Reshaping a nanobody against Cts1E

The surface this nanobody covered on Cts1E, an ImpE family type VI secretion protein from Enterobacterales, ran across helix, strands and loops, mixing aromatic and aliphatic side chains with many acidic ones.

The target sequence was: MLTTNRLRELLSAYTWDELQDMFSHKLKKRPADRDARGMLATLWCVEGKWDKALIQADILRTTDEGESRDGELLKNLILSEMVREKVLAGERVVSTLDGASVEWMDRLQQANTAAAKGDEKEADRLRGEAFDLASITPGEGEKAGKFNWIADGDGRLGPVCEFICAGGYRWVPFEQIQSLKTRAPANLTDLLWLPAVITVAQRSWHGYLPARYPVIENATLACKLGDETHWNPQTELLTTGSGRKMWITDTQDFSVMEMGELEFSGGVEHG

The starting nanobody was: QVQLQESGGGLVQPGGSLRLSCAASGTDSLSYLMGWYRQAPGKERELVASILGRSKIIYAESVEGRFTISRDNVKNTLYLQMNSLKPEDTAMYYCRDPNRMSWGQGTQVTVSS

Here is the predicted structure of the unmutated complex.
């Protein structure tokens, strides 16, 4: 089983390139080695090399046995991440959990589309309107403490919780969330997509929280591993993130890896 | 690296007013999320007011109706207008940019007769 401690031990002894070569070599000698293939697929995911990761995940999927769905799950996470990259780039329309439209989220999506076309003034106008219409989100958690609002530090998202479930990548407004539960990462892929249960409208949804912002060209390994966050201020209302994904409240900030459990008060909605 | 510098504190009588400023350097604009906090001697730092974007504002109950947070994006400055000051408002006041993990150095506000 590949664990976070296993990866840290390997990185103390080998460079990143040496690790990739090592697992590629293992697969040449033993093509059916699922552990080596899973490691190689995950190393490509850390790099954001989705085409290479997808090849390995699809091979894993075709060799899943019994009740194991590890290959299918990894493939679905990779495909969802590829959709996520397009959504955040303003190139693709995002889905919601139940398909219902949310006016301020639609405006935020339009802002990201305007930014992609180079119209930064229109993008900030739309973003400002979206942020003004979003409700405050009072809640609490053991790690987070009490808070009056929560938002993503990346202004492409703001009061949006990203979520991956059956059927793919979704936007969930924090104002609709009743509870959100995670566990500490147990294996390497949990560093990229953390298992979570979200409760919206009295329904629980099992899925994953992206643990990083989209990987960009020339990102450092520390950012790719989620060890650091780099903030890129762009406009009045837009700062984008690279590396470790951060949620921010009026009282503190934390990564989704640190979150644990959140309970929202179900306060007054404005959207 | 973004740096924040508060100003405008001082000594004032009960019922008086002060306006705090927080200037940001190392960036072209204030962050999407900004806030004012305070810490009285022997107490934990507490939220005074926060602003999300341009107009979504939250105030601590103890200051609502008396304090006003605002931002001026031309000057790249966050403000806290403090009216009807009370002795319990005595504290070191800090501005925060959580997007950039930044706190200011603080400015002292002392309210005494």
């Amino acid at each position: 089983m590949l664990t976070t401690n296993r990866l840290r031990e390997l990185l103390s002894a080998y460079t990143w390139d040496e690790l990739q070569d090592m697992f590629s070599h293992k697969l040449k000698k033993r093509p059916a080695d699922r552990d080596a293939r899973g490691m190689l697929a995950t190393l490509w995911c850390v790099e954001g090399k989705w085409d290479k990761a997808l090849i390995q995940a699809d091979i894993l999927r075709t060799t899943d046995e019994g009740e194991s769905r590890d290959g299918e799950l990894l493939k679905n996470l990779i495909l969802s991440e590829m959709v996520r990259e397009k959504v955040l780039a303003g190139e693709r329309v995002v889905s919601t959990l139940d398909g219902a439209s949310v006016e301020w989220m639609d405006r935020l999506q339009q802002a990201n589309t305007a930014a992609a076309k180079g119209d930064e003034k229109e993008a900030d106008r739309l973003r400002g309107e979206a942020f003004d219409l979003a409700s405050i989100t009072p809640g609490e958690g053991e790690k987070a403490g009490k808070f009056n609002w929560i938002a993503d530090g990346d202004g492409r998202l703001g009061p949006v919780c990203e979520f991956i479930c059956a059927g793919g990548y979704r936007w969930v407004p924090f104002e609709q969330i009743q509870s959100l539960k995670t566990r500490a990462p147990a294996n390497l892929t949990d560093l990229l997509w953390l298992p979570a249960v979200i409760t919206v409208a009295q329904r629980s949804w099992h899925g994953y929280l992206p643990a990083r912002y989209p990987v960009i060209e020339n990102a450092t390994l520390a950012c790719k591993l989620g060890d650091e966050t780099h903030w890129n201020p762009q406009t009045e209302l837009l700062t984008t993130g690279s590396g470790r994904k951060m949620w921010i409240t009026d009282t503190q900030d934390f990564s989704v890896m640190e979150m644990g459990e959140l309970e929202f008060s179900g306060g007054v909605e404005h959207g | 690296q973004v740096q924040l510098q508060e100003s405008g504190g001082g000594l004032v009588q009960p019922g008086g007013s002060l306006r705090l400023s927080c200037a940001a350097s190392g960036t072209d604009s204030l962050s999407y999320l900004m806030g004012w906090y305070r810490q009285a001697p022997g107490k934990e730092r507490e939220l005074v007011a926060s602003i999300l974007g341009r107009s979504k504002i939250i105030y601590a109950e103890s200051v609502e109706g008396r304090f006003t947070i605002s931002r001026d994006n031309v000057k790249n400055t966050l403000y806290l207008q403090m009216n009807s000051l009370k002795p319990e408002d005595t504290a070191m006041y800090y501005c925060r940019d959580p997007n950039r993990m930044s706190w200011g150095q603080g400015t002292q506000v002392t309210v005494s007769s």

Every structure and binding effect I describe was inferred by computation, not observed. Numbering is sequential along each chain and follows no antibody scheme. Each variant was made from the template, meaning the best design so far. Swapped residues always belong to the binder, and the residues they touch to the target.

1. L33I swapped a CDR1 leucine that rested on the target's Trp149 and Ile248. Once it was made, the predicted interaction was roughly preserved, and the template stayed. Ile33 kept only Trp149, and binder Arg100 lost its hydrogen bond to Thr239, apparently at little cost.

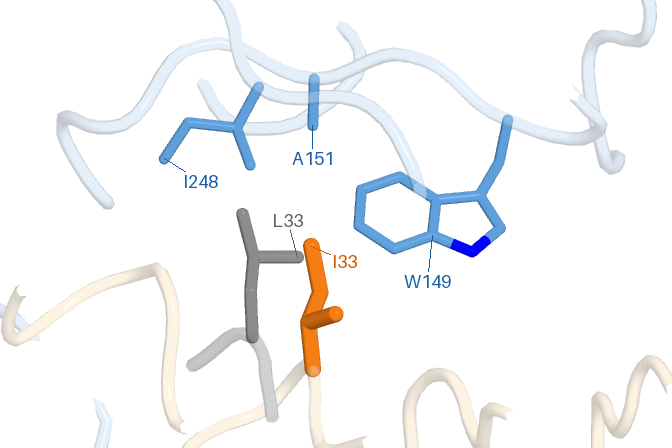
L33I is shown with the old side chain gray, the new one orange, and target Trp149, Ala151 and Ile248 blue. Each close-up shows one of several predicted models, with close polar atoms joined by dashes; the text counts only contacts that most of the models share.

2. I58E replaced a CDR2 isoleucine lying against Ile136, Asn148 and Trp149. As I saw it, this was a loss for predicted binding. No reliable pose emerged, but a charge probably suited this largely nonpolar patch poorly.

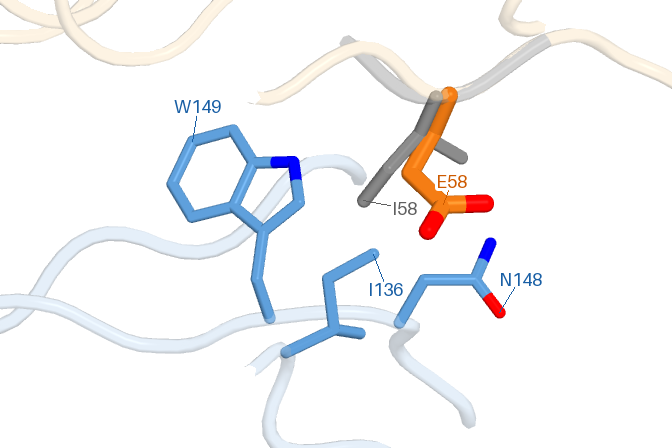
I58E is shown beside target Ile136, Asn148 and Trp149.

3. Y32D and R96S came together. In CDR1, Tyr32 had touched Phe131 and Gly158; in CDR3, Arg96 had met Gln252, hydrogen-bonded to the Thr249 backbone and formed a salt bridge with Asp253. Should both be made, the prediction ran, recognition would deteriorate sharply. The pose was uncertain. Making the binder more negative plausibly hurt on this acidic surface, though neither swap was isolated.

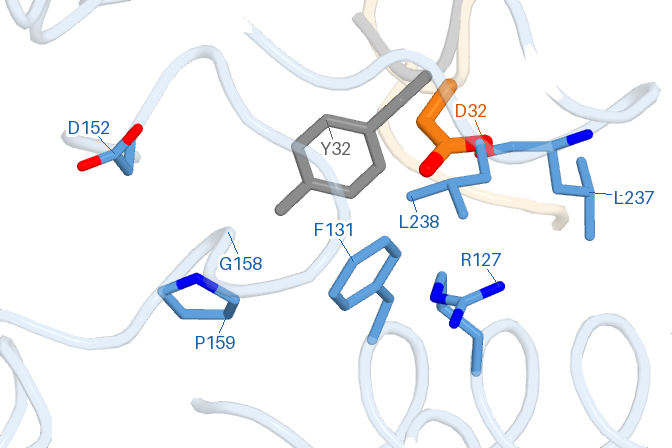
Y32D is shown among target residues including Phe131, Asp152 and Gly158.

4. K56I removed a CDR2 lysine that lay against Asp132 and Ile136 and hydrogen-bonded to the backbones of Asp132 and Ala134. The variant's predicted affinity decreased. It could not be placed confidently, but isoleucine's side chain cannot donate those bonds, which may explain the loss.

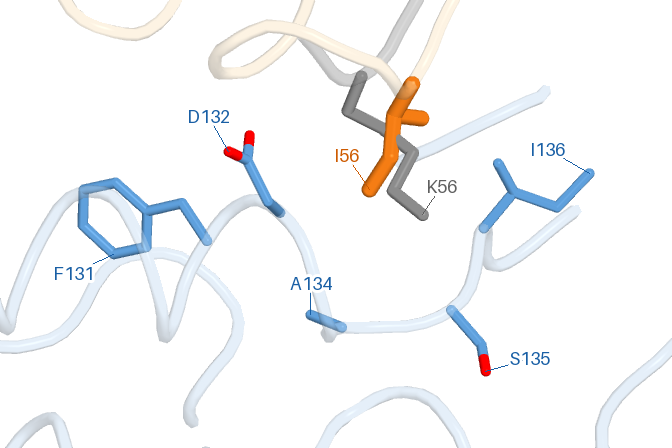
K56I appears with target Asp132, Ala134 and Ile136.

5. S55L changed a CDR2 serine that hydrogen-bonded to Asp132 through both backbone and side chain. Once it was made, the modelled interaction was undermined, leaving no dependable pose. A bulkier, nonpolar group was presumably a poor neighbour for that carboxylate.

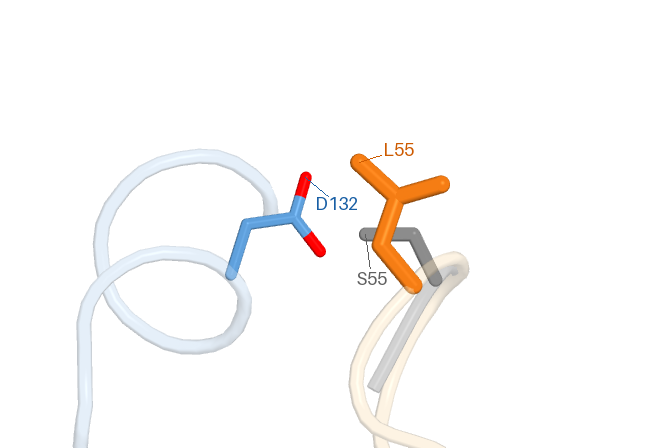
S55L is shown next to target Asp132.

6. L30R, Y32L and G53D spanned CDR1 and CDR2. Leu30 had grazed Glu236, Tyr32 had leaned on Phe131 and Gly158, and Gly53 had brushed Phe131 and Leu237. To my eye, the trio was a loss for computed binding. Without a trustworthy pose, I could not apportion blame.

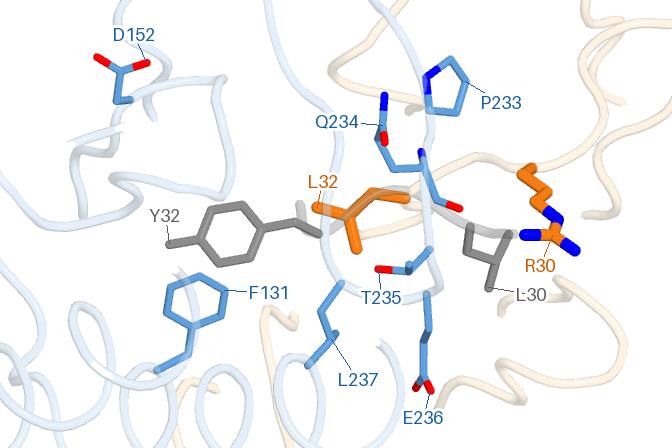
Y32L and L30R are shown with the variant laid onto the earlier design's pose, near target Phe131, Glu236 and Leu237.

7. Y32S, on its own, removed the ring that met Phe131 and Gly158. With this swap, recognition was predicted to continue about unaltered, so the template stayed. Ser32 touched Leu237. Elsewhere in the binder, Leu52 gained Trp149, Arg54 gained Leu237 and Arg96 bonded to the Gln252 backbone, while Ser29 lost its contacts and Ser50 its hydrogen bond. These changes may have cancelled out.

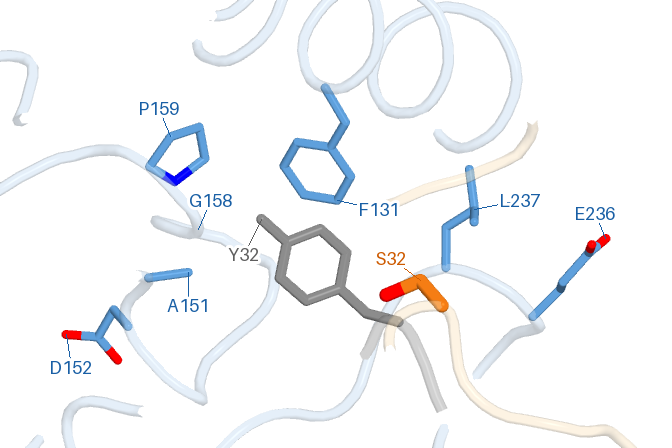
Y32S appears among target residues including Phe131, Gly158 and Leu237.

8. S50G removed a CDR2 side chain that sat against Trp149 and hydrogen-bonded to it. The variant's computed affinity decreased, and its pose was unresolved. Glycine may have left a gap beside the tryptophan or loosened the binder's backbone.

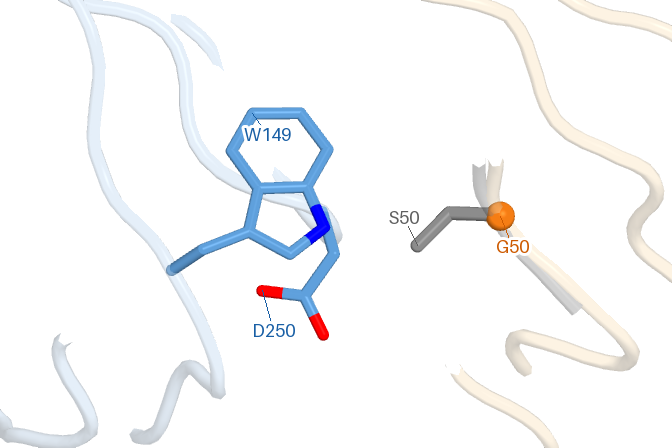
S50G is shown with target Trp149 and Asp250.

9. R54N replaced the CDR2 arginine that formed a salt bridge with Glu236. Once it was made, the predicted interaction was weakened. There was no convincing pose, but asparagine was perhaps too short to offer that glutamate a polar partner.

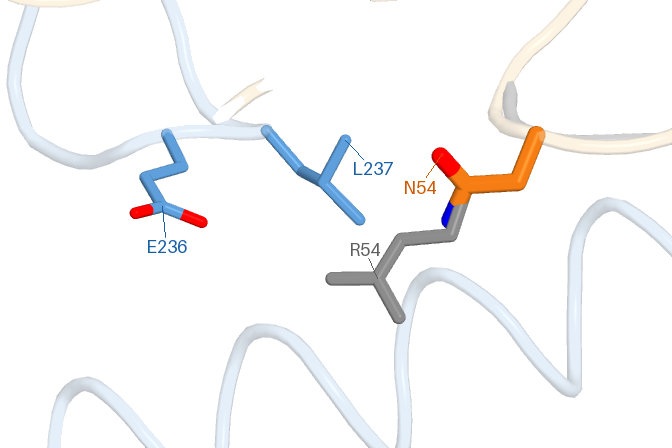
R54N appears beside target Glu236 and Leu237.

10. L52I altered a CDR2 leucine with no consistent target contact. The way I saw it, this was a gain for predicted binding, and the variant became the template. Ile52 settled against Trp149, while binder Arg54 gained Leu237 and binder Ser29 eased off Glu236. Branching nearer the backbone probably presented nonpolar surface to the tryptophan better.

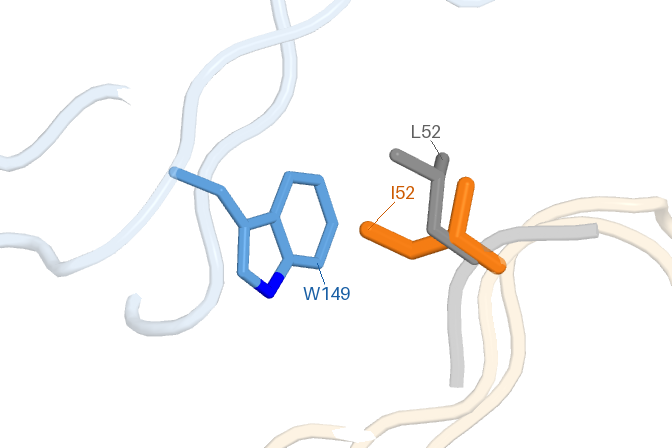
L52I is shown alongside target Trp149.

11. L33I returned with R96N. Leu33 had touched Trp149 and Ile248, while Arg96 had engaged Thr249, Gln252 and Asp253. Should both be made, recognition was expected to deteriorate greatly. No pose was reliable. Since L33I alone had been about neutral, I suspected the loss of arginine's reach and charge.

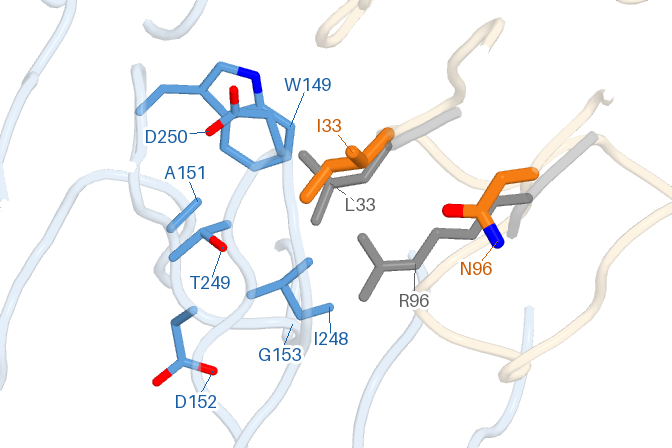
L33I and R96N appear with target residues including Trp149, Ile248 and Thr249.

12. R100K exchanged a CDR3 arginine that hydrogen-bonded to Thr239. The variant's modelled affinity decreased. Lys100 kept the charge but only skimmed Trp231, so it probably offered too little contact. The missing bond was not a full explanation, since the first variant had lost it harmlessly.

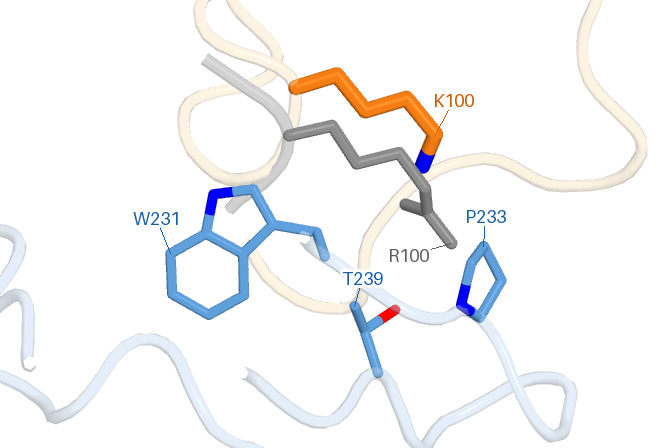
R100K is shown near target Trp231, Pro233 and Thr239.

13. S29Y and N99V were paired. In CDR1, Ser29 had scarcely reached Thr235 and Glu236; in CDR3, Asn99 had touched Thr239, hydrogen-bonded to the Gly153 backbone and bonded through its own backbone to Trp231. Once both were made, the predicted interaction was strengthened, and both entered the template. Tyr29 lay along Gln234, Thr235 and Glu236. Val99 kept the Trp231 bond and nestled against Gly153, Trp231 and Ile248, while binder Leu33 gained Ala151. Fuller packing at either site could have been responsible.

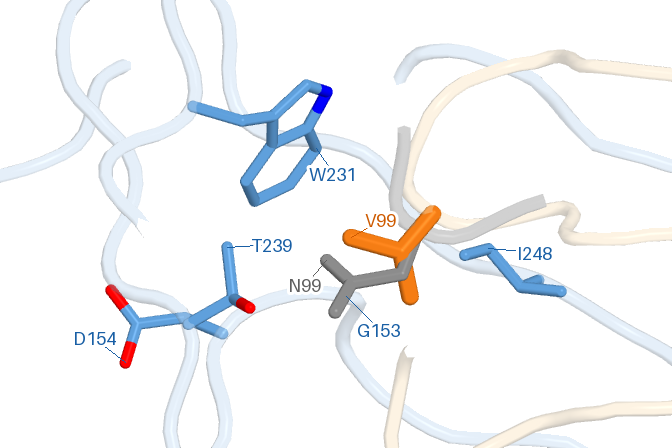
N99V appears among target residues including Gly153, Trp231 and Ile248.

14. P98F replaced a CDR3 proline resting on Ile248. I read it as a gain for computed binding, and it was carried forward. Phe98 spanned Trp149, Ile248 and Asp250, and binder Met101 gained Asp253. The ring's broader coverage seemingly outweighed binder Arg96 losing its hydrogen bonds to the Thr249 and Asp250 backbones.

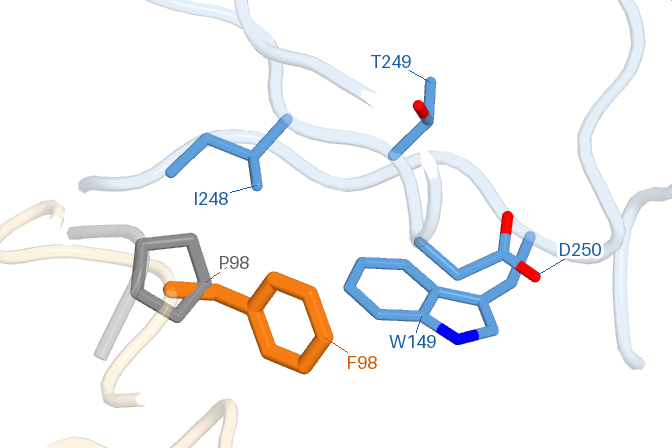
P98F is shown with target Trp149, Ile248, Thr249 and Asp250.

15. R54F came with V99A. Arg54 had paired with Glu236 and touched Leu237, while Val99 had contacted Gly153, Trp231 and Ile248. Should both be made, the forecast was that recognition would deteriorate steeply. Phe54 met Gly128 and Leu237 but not Glu236, and Ala99 kept only Gly153, losing even the backbone bond to Trp231. Either change might have been costly.

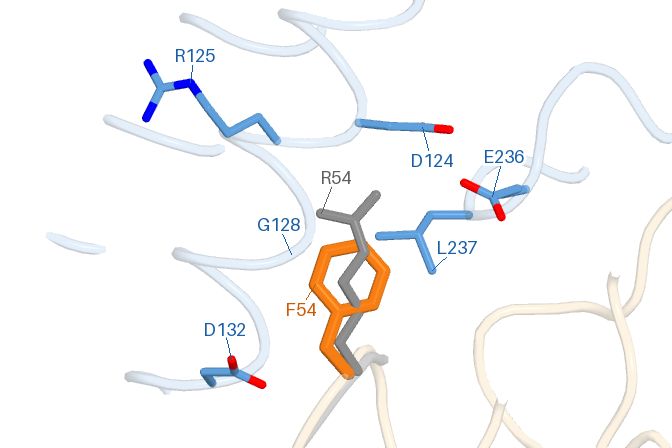
R54F appears near target residues including Gly128, Glu236 and Leu237.

16. Y32D, R54L and F98Y were combined. Tyr32 by now touched Phe131, Gly155, Gly158 and Leu237 and bonded to the Asp152 backbone; Arg54 held Glu236 and Leu237; Phe98 covered Trp149, Ile248 and Asp250. The variant's predicted affinity decreased greatly. The pose shifted, Asp32 hardly reached Gly128 and Phe131, and Leu54 found no lasting partner. Tyr98 kept its neighbours and added a bond to the Asp250 backbone, but binder Tyr29 and Leu33 lost some packing. The damage more likely came from positions 32 and 54.

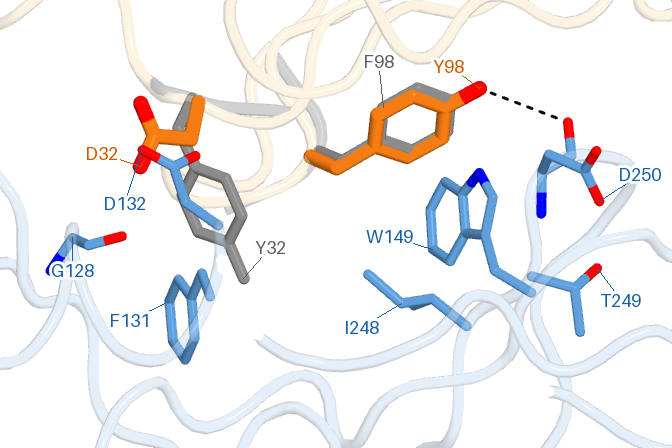
Y32D and F98Y are shown with the old binder laid onto the new pose, near target Phe131, Trp149 and Asp250.

17. D28P, R54Y and R100Y were made together. In CDR1, Asp28 had lacked a stable contact; Arg54 had held Glu236 and Leu237; Arg100 by now only brushed Pro233 and Thr239. Once all were made, the modelled interaction was strengthened, and the variant became the template. Pro28 met Pro233, Tyr100 lay against Trp231, and Tyr54 touched Asp124 and Leu237 while hydrogen-bonding to Glu236. Binder Ile52 gained Phe131, and the backbone of binder Lys56 bonded to Asp132. Tyrosine's hydroxyl may have stood in for the salt bridge, though no swap could be credited alone.

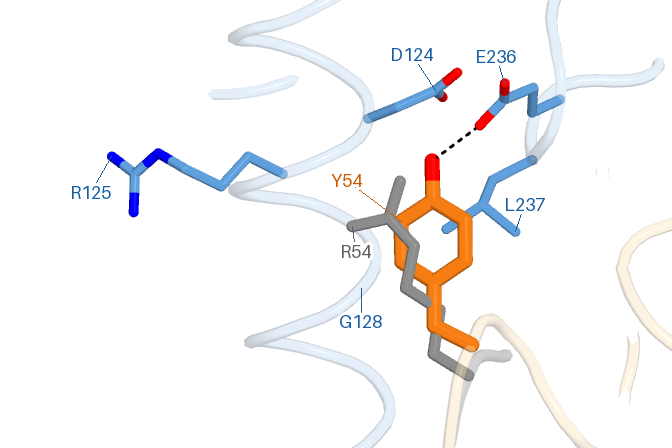
R54Y is shown among target residues including Asp124, Glu236 and Leu237.

That variant was the best overall, predicted to bind far better than the starting nanobody, with a confidently modelled interface. It carried D28P, S29Y, L52I, R54Y, P98F, N99V and R100Y.

Its sequence was: QVQLQESGGGLVQPGGSLRLSCAASGTPYLSYLMGWYRQAPGKERELVASIIGYSKIIYAESVEGRFTISRDNVKNTLYLQMNSLKPEDTAMYYCRDFVYMSWGQGTQVTVSS

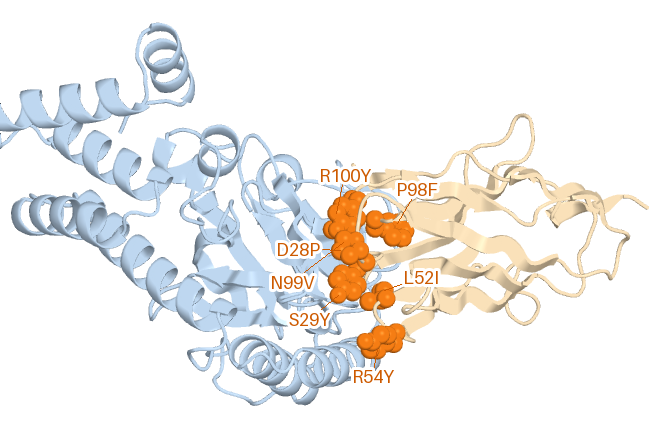
The whole final complex is shown with the target pale blue, the binder pale orange, and side chains that differ from the start as orange spheres.

So what did this target want? The predictions favored nonpolar coverage of its Trp149 and Ile248 patch by the binder's Leu33, Ile52, Ile58 and Phe98, with the gains at 52 and 98 each established by a single swap. Around that patch they favored keeping polar partners: binder Ser50 for Trp149, Ser55 and Lys56 for Asp132, and probably Arg96 for Asp253.

On the weaker evidence of combined swaps, they favored binder Val99 and Tyr100 against the target's Trp231, and binder Pro28 and Tyr29 along its stretch from Pro233 to Glu236. Binder position 54 did best with a long side chain whose polar tip reached Glu236, whether arginine or tyrosine. Binder Tyr32 ended up with broad contacts, although serine had been tolerated there early on.

The predictions disfavored glutamate at binder position 58, glycine at 50, leucine at 55, isoleucine at 56, asparagine at 54 and lysine at 100. Aspartate at 32, purely nonpolar residues at 54, alanine at 99 and replacements for Arg96 appeared only in combinations predicted to bind far worse, which made them worth avoiding without proving any one responsible.